# Mutations in an antibody Fv against a DUF7793 domain-containing protein

The target was a DUF7793 domain-containing protein from Cytophagales.

Target sequence: MIRKQRETDKVKFRLGADKVLYIECAPNTIMTLQDGKESTKIGHELTEGKPHPLLCDLTNVVKMTQECRQHFAGPEHAEIFNKCALIITSPISRIIGNFFLGANKPLKPTKLFTSREAGLKWLKEK

Starting Fv, with heavy (H:) and light (L:) chains each numbered sequentially: VH: EVTLKESGPALVKPTQTLTLTCTFSGFSLSTDDIGVGWIRQPPGKALEWLANIWYNDGKRYNPSLKNRLTISKDTSKNQVVLTMTNMDPVDTATYYCARAILVIIDVWGQGTMVTVSS VL: DIQMTQSPSSLSASVGDRVTITCLASEDIVGMLAWYQQKPGKAPKLLIYAASLLQSGVPSRFSGSGSGTDYTLTISSLQPEDFATYYCQQSLNGFMTFGGGTKVEIK

Folding the sequences together gives this model.
Amino acid sequence: MIRKQRETDKVKFRLGADKVLYIECAPNTIMTLQDGKESTKIGHELTEGKPHPLLCDLTNVVKMTQECRQHFAGPEHAEIFNKCALIITSPISRIIGNFFLGANKPLKPTKLFTSREAGLKWLKEK
Amino acid sequence: EVTLKESGPALVKPTQTLTLTCTFSGFSLSTDDIGVGWIRQPPGKALEWLANIWYNDGKRYNPSLKNRLTISKDTSKNQVVLTMTNMDPVDTATYYCARAILVIIDVWGQGTMVTVSS
Amino acid sequence: DIQMTQSPSSLSASVGDRVTITCLASEDIVGMLAWYQQKPGKAPKLLIYAASLLQSGVPSRFSGSGSGTDYTLTISSLQPEDFATYYCQQSLNGFMTFGGGTKVEIK
Repeated sequence: MIRKQRETDKVKFRLGADKVLYIECAPNTIMTLQDGKESTKIGHELTEGKPHPLLCDLTNVVKMTQECRQHFAGPEHAEIFNKCALIITSPISRIIGNFFLGANKPLKPTKLFTSREAGLKWLKEK
Repeated sequence: EVTLKESGPALVKPTQTLTLTCTFSGFSLSTDDIGVGWIRQPPGKALEWLANIWYNDGKRYNPSLKNRLTISKDTSKNQVVLTMTNMDPVDTATYYCARAILVIIDVWGQGTMVTVSS
Repeated sequence: DIQMTQSPSSLSASVGDRVTITCLASEDIVGMLAWYQQKPGKAPKLLIYAASLLQSGVPSRFSGSGSGTDYTLTISSLQPEDFATYYCQQSLNGFMTFGGGTKVEIK
């Protein structure tokens, strides 16, 4: 059962009964700083300010600006999650996700996966 | 045209610190997603990655060498500098600098040979 | 540290042959693999990135495949200019490791 969800023209958010915040993008999405800040605000509202496991599916993202990546790696965004699984099934999302981890260095544990199942399993480990 | 050129000493004595400078043109480290890395190759042997620095001052070092390496940039001079401490004859190699777009190393300098001997 | 095991270390083949070079990563690198060509006395040249994407200007006879820990470079019809040493390289999380190289010699 889905407890809470929100949708913008670019991003869908769903807080599951398992307490995982699921995030995925519309096809061919370009994520800017404004999109990143809006996503953090929505994440904060859905989680009522308490850190949750985050499953972020980047498959449909074709570009993420450096300001957006810097925001997601920074302290404001770190308030909404304790672990983040990045799902990278497309070649472009693999490049974006890998660069994000290599160059921006997120403040909380963050890991790349080629399937939602593997990412979800990791999020539920202690 | 994108070019990178390595400069530094051709001969270093054991225990000394090596300083290499990469001077590049045709791109800027102020440009999003751009980085510069260093790779070495001992004569007749495989390539070995040393370090990367990106536009946002993000850095990565080869874990087996990280206590000996420091990478820095001067964006206004189009330069990246690598220092490697406590040089040893096994560090004799050709040292390359190269451009990275995200994590993809796409353009290499010509390399500079560094010999470490007494 | 991720180790890359590249095989074979050398091979001889004739012009027109199909050549296959393999790399095995010590852990899942999620397709973050590149292939380079290096000719004697020259810097390496990027052929393939993200396991299967061909760099601009690289002939279509070069292709890459694989996932997880197992990756392959294929040259579908070897040409005289393909004499070189080939390296794979993983780039997971911005840390990079090269394979040991494969020297391709023409008979």

All structures were computed, and every binding outcome was inferred from them without any measurement.

## Round 1: H:Leu102Ile and L:Val30Lys

H:Leu102Ile in CDR-H3 and L:Val30Lys in CDR-L1 together came out behind the starting design in the prediction. Neither Fv could be placed reliably on the target, so contacts offered no explanation. The starting design remained the baseline.

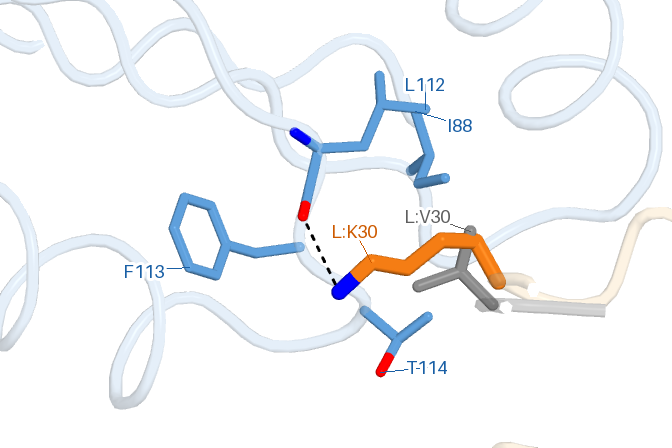
L:Val30Lys, with the old side chain in gray, the new one in orange, and target Ile88, Leu112, Phe113 and Thr114 in blue. Here and below, any dashes link polar atoms that lie close in one sampled model; the text counts only contacts that most of the models share.

## Round 2: H:Leu102Tyr and L:Asn93Gly

Pairing H:Leu102Tyr with L:Asn93Gly in CDR-L3 put the design far ahead in the prediction, and both mutations entered the baseline. A credible pose emerged, in which H:Tyr102 lay against target Ile95 and Phe99 while the L:Gly93 backbone hydrogen-bonded to target Asn98. An aromatic ring plausibly suited that hydrophobic helical surface, and glycine may have let its loop approach more closely. Their separate contributions were unknown.

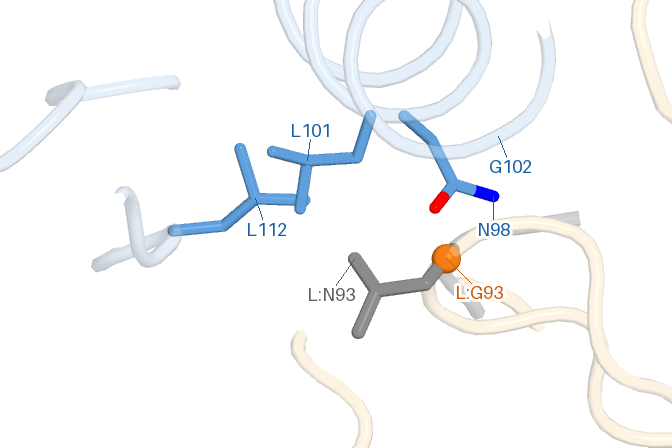
L:Asn93Gly with target Asn98, Leu101, Gly102 and Leu112.

## Round 3: H:Asp32Gln and H:Lys59Trp

H:Asp32Gln in CDR-H1 and H:Lys59Trp in CDR-H2 finished about level with the baseline and were not kept. H:Gln32 rested on target Gln66 as the aspartate had. Position H:59 still hydrogen-bonded to target Lys105 through its backbone, which may explain why such a different side chain was tolerated.

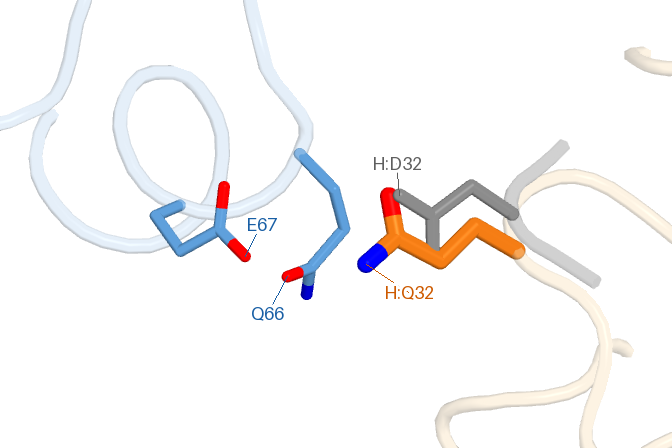
H:Asp32Gln with target Gln66 and Glu67.

## Round 4: H:Arg60Asn and L:Val30Glu

With H:Arg60Asn in CDR-H2 and L:Val30Glu, the design came out far behind. H:Arg60 had hydrogen-bonded to the backbone of target Leu101 and lain against target Lys105 despite their shared positive charge. The asparagine bonded instead to target Lys105 and the Gly102 backbone.

L:Val30 had packed against target Ile88, Leu112 and Thr114. Glutamate kept these contacts, reached target Phe113 and added hydrogen bonds to Thr114. Moving a polar group out of water onto this largely hydrophobic patch may have cost more than the bonds returned, although either mutation could have been responsible.

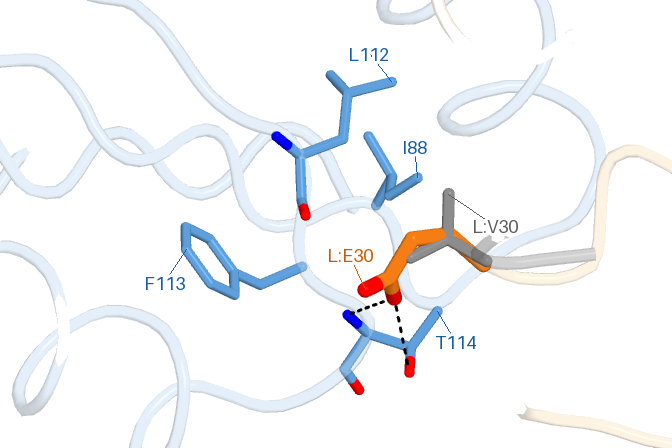
L:Val30Glu with target Ile88, Leu112, Phe113 and Thr114.

## Round 5: H:Arg60Gln and L:Val30Asn

The prediction placed H:Arg60Gln with L:Val30Asn far behind the baseline. H:Gln60 gave up the arginine's contacts and only grazed target Gly102, while L:Asn30 retained target Ile88 and Thr114 but lost Leu112. New light-chain packing on target Pro91 and Ile95 did not compensate. The result again fitted a nonpolar preference at L:30 without isolating it.

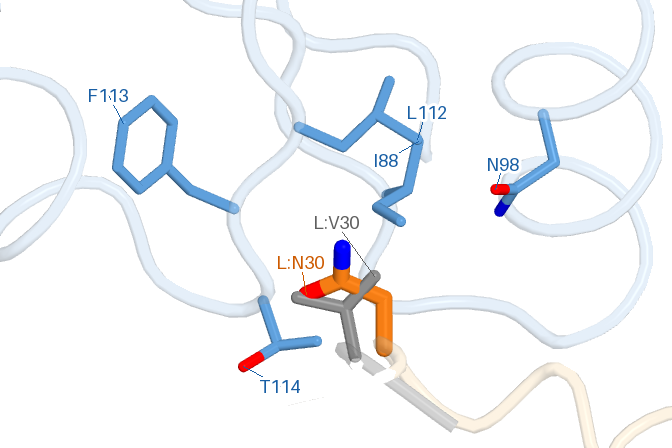
L:Val30Asn with target Ile88, Asn98, Leu112, Phe113 and Thr114.

## Round 6: H:Val103Leu

H:Val103Leu in CDR-H3 came out far ahead in the prediction and was carried forward. Valine had contacted target Phe99, whereas leucine reached Asn98 as well. Elsewhere, L:Ala50 settled against target Ile95 and L:Leu53 against target Pro91. The longer hydrophobic side chain probably filled the space beside the helix better, and may have helped seat the light chain.

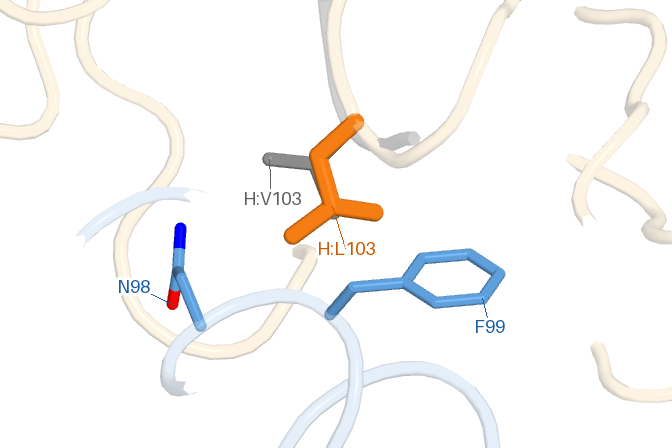
H:Val103Leu with target Asn98 and Phe99.

## Round 7: H:Gly58Asn

H:Gly58Asn in CDR-H2 left the prediction essentially unchanged from the new baseline, and glycine was retained. Where glycine had only brushed target Ala103, asparagine hydrogen-bonded to that residue's backbone and packed against target Lys105. The new bond may simply have replaced comparable bonds to water.

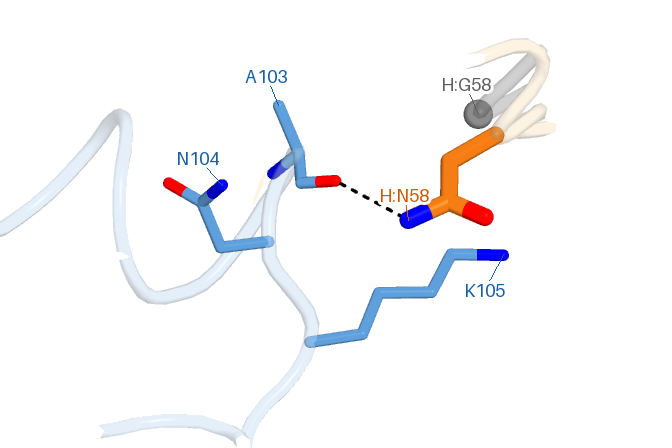
H:Gly58Asn with target Ala103, Asn104 and Lys105.

## Round 8: L:Gly94His

The CDR-L3 mutation L:Gly94His fell far behind the baseline. Glycine had made glancing contact with target Asn98 and Gly102. Histidine found no stable partner, and H:Asn56 lost its hydrogen bond to the backbone of target Ala103. The added bulk may have altered the loop's shape or shifted the Fv on the target.

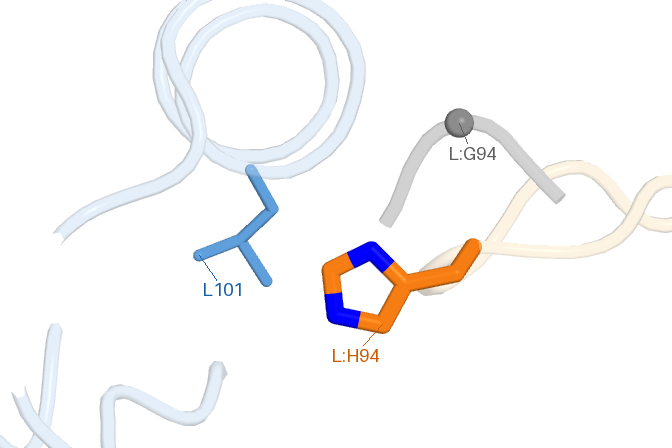
L:Gly94His with target Leu101, the previous binder superimposed on the new pose.

## Round 9: H:Leu103Pro

Introducing H:Leu103Pro left the design far behind in the prediction. Proline contacted target Ile95 in place of Asn98 and Phe99. Hydrogen bonds from H:Tyr55 to target Gln66 and from the H:Lys59 backbone to target Lys105 also disappeared. Proline's short reach and constrained backbone probably undid the fit that leucine had provided.

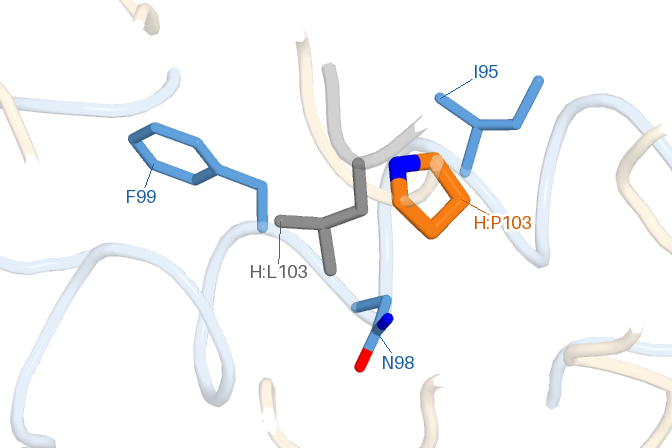
H:Leu103Pro with target Ile95, Asn98 and Phe99.

## Round 10: H:Arg60Glu

The charge reversal H:Arg60Glu came out behind the baseline. It replaced a like-charge pairing with a salt bridge to target Lys105, ordinarily a favorable exchange. However, the H:Lys59 backbone lost its hydrogen bond to that lysine, and L:Ser91 lost one to target Asn98. Those losses may have outweighed the better charge match.

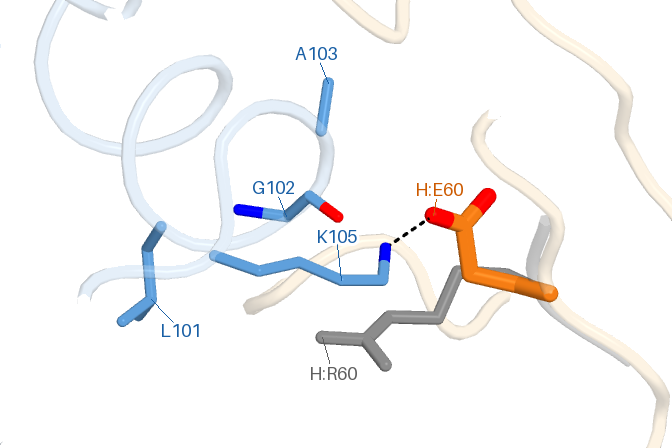
H:Arg60Glu with target Leu101, Gly102, Ala103 and Lys105.

## Round 11: H:Asp33Ile and L:Gly94Tyr

Combining H:Asp33Ile in CDR-H1 with L:Gly94Tyr set the design far behind. Isoleucine preserved packing on target Phe99 but removed the salt bridge to target Arg69, which paired with H:Asp32 instead. L:Tyr94 made no lasting contact, and hydrogen bonds from H:Tyr55 to target Gln66 and from H:Asn56 to target Ala103 were lost. Because a large residue at L:94 had already been harmful alone, the cost of changing H:Asp33 remained uncertain.

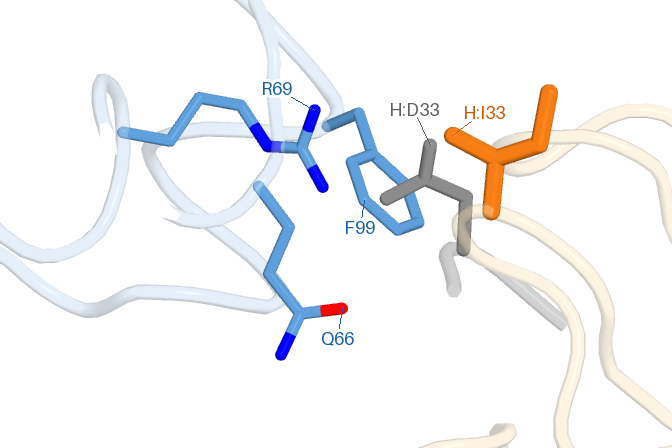
H:Asp33Ile with target Gln66, Arg69 and Phe99.

## Round 12: H:Arg60Tyr and L:Gly94Leu

H:Arg60Tyr with L:Gly94Leu trailed the baseline by a wide margin. Tyrosine removed the like charge near target Lys105 and hydrogen-bonded to the backbone of target Gly102. Leucine packed against target Phe99, Gly102 and Ala103, a fuller contact than glycine's.

Meanwhile, H:Tyr55 lost its hydrogen bond to target Arg69, H:Lys59 its backbone bond to target Lys105, and H:Ile104 its packing on target Ile95. The new contacts apparently formed at the expense of established ones.

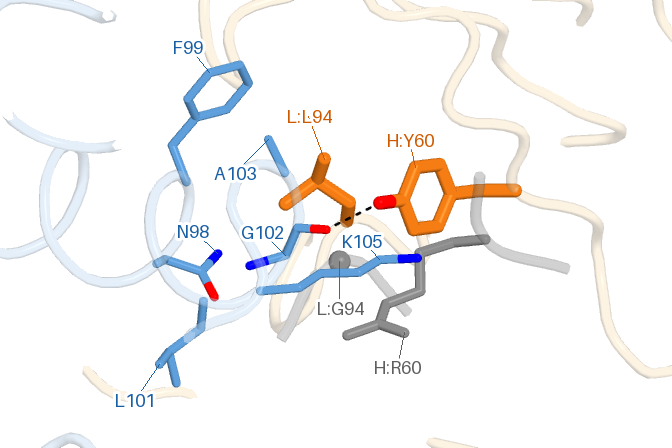
H:Arg60Tyr and L:Gly94Leu with target Asn98, Phe99, Leu101, Gly102, Ala103 and Lys105.

## Round 13: H:Tyr102Val and L:Gly94His

The variant carrying H:Tyr102Val and L:Gly94His came out far behind in the prediction. It no longer adopted a reliable pose, so its contacts could not be assessed. L:Gly94His alone had still allowed a pose, suggesting that the tyrosine's packing on target Ile95 and Phe99 helped anchor the Fv.

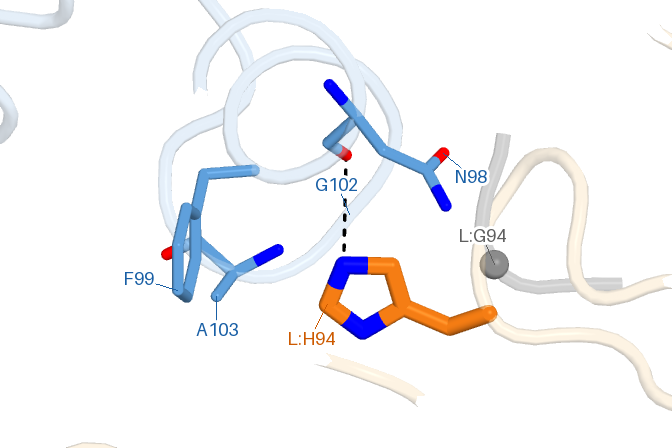
L:Gly94His with target Asn98, Phe99, Gly102 and Ala103.

## Round 14: H:Ile104Arg and L:Leu92Glu

H:Ile104Arg in CDR-H3 and L:Leu92Glu in CDR-L3 together landed far behind the baseline. Isoleucine had rested on target Ile95, whereas arginine held no consistent contact. L:Glu92 skimmed target Asn98 and Leu112 much as leucine had, but neighboring L:Ser91 lost its hydrogen bonds to target Asn98. Either new charge could have been poorly suited to these partly hydrophobic surroundings.

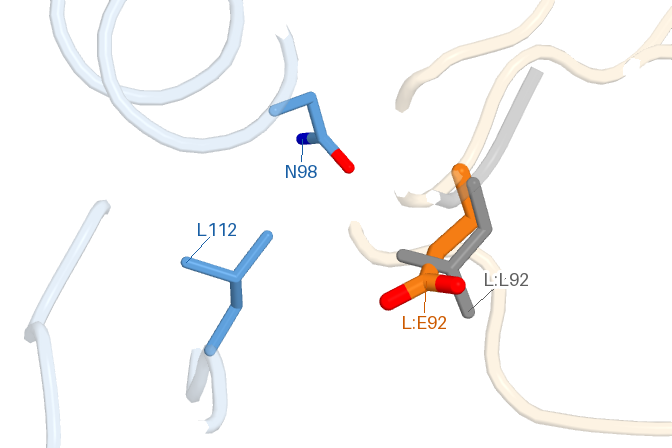
L:Leu92Glu with target Asn98 and Leu112.

## Round 15: L:Leu92Glu

On its own, L:Leu92Glu also came out far behind. Its marginal contact with target Asn98 and Leu112 was unchanged, yet L:Ser91 again lost its bonds to target Asn98, and H:Lys59 its backbone bond to target Lys105. Leucine may therefore have supported the shape of CDR-L3. Since this mutation was sufficient for a large setback, the effect of H:Ile104Arg remained unresolved.

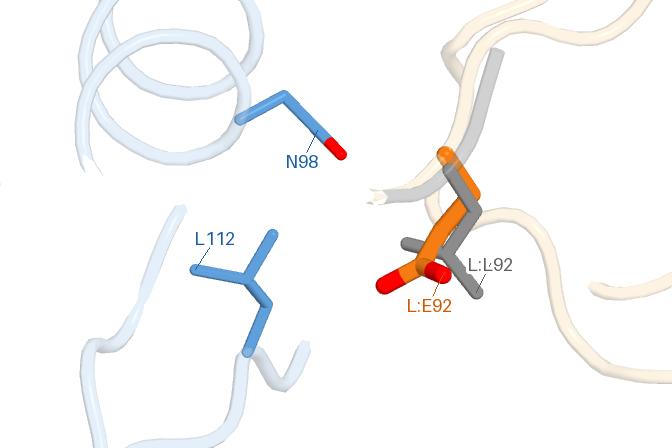
The single mutation L:Leu92Glu with target Asn98 and Leu112.

## Round 16: H:Asp32Asn

H:Asp32Asn was roughly even with the baseline in the prediction and was not adopted. Asparagine kept the packing on target Gln66 and removed a negative charge near target Glu67. As with the earlier glutamine, no benefit appeared, suggesting that this repulsion mattered little.

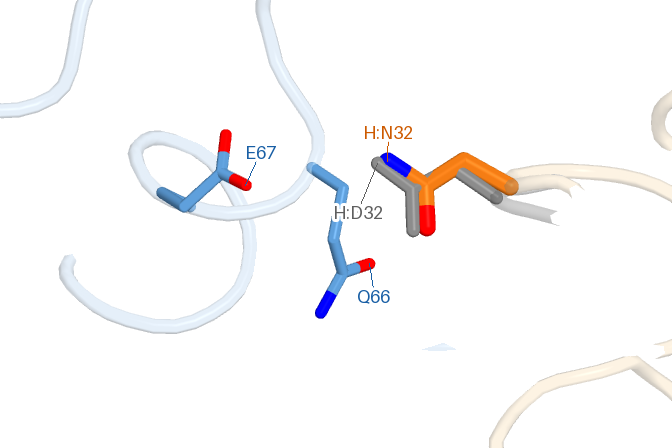
H:Asp32Asn with target Gln66 and Glu67.

## Final design: H:Leu102Tyr, H:Val103Leu and L:Asn93Gly

The best design was the baseline established in round 6. It came out far ahead of the starting Fv in the prediction and had a confidently modelled interface.

Final sequence: VH: EVTLKESGPALVKPTQTLTLTCTFSGFSLSTDDIGVGWIRQPPGKALEWLANIWYNDGKRYNPSLKNRLTISKDTSKNQVVLTMTNMDPVDTATYYCARAIYLIIDVWGQGTMVTVSS VL: DIQMTQSPSSLSASVGDRVTITCLASEDIVGMLAWYQQKPGKAPKLLIYAASLLQSGVPSRFSGSGSGTDYTLTISSLQPEDFATYYCQQSLGGFMTFGGGTKVEIK

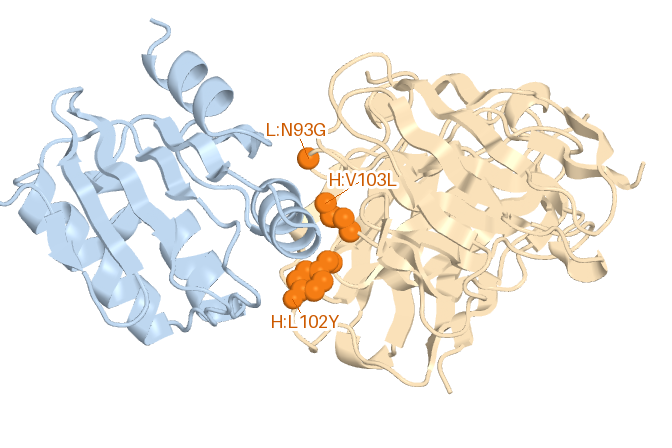
The final complex, with the target in pale blue, the Fv in pale orange, and H:Leu102Tyr, H:Val103Leu and L:Asn93Gly marked by orange spheres.

## What the predictions favored

The predictions favored hydrophobic coverage of target Ile95 and Phe99 by CDR-H3, with aromatic tyrosine at H:102, leucine at H:103 and the original isoleucine at H:104. The clearest evidence was for H:Leu103, which far outperformed valine and proline in single mutations. Beside this core, target Asn98 was hydrogen-bonded by L:Ser91 and the L:Gly93 backbone, in a loop that fared best with leucine at L:92 and glycine at L:94.

Around these contacts, the favored design kept nonpolar L:Val30 on target Ile88 and Leu112, acidic H:Asp33 paired with target Arg69, and aromatic H:Trp54 and H:Tyr55 on target Phe99. None of these was tested alone. No replacement of H:Arg60 came out ahead, despite the nearby target Lys105, while H:32, H:58 and H:59 tolerated the mutations tried without gain.

The changes to avoid, as modelled, were bulk at L:94, glutamate at L:92 or H:60, proline at H:103, and possibly polar residues at L:30. An added hydrogen bond or salt bridge did not by itself improve predicted binding, particularly when existing bonds to target Asn98 or Lys105 were lost.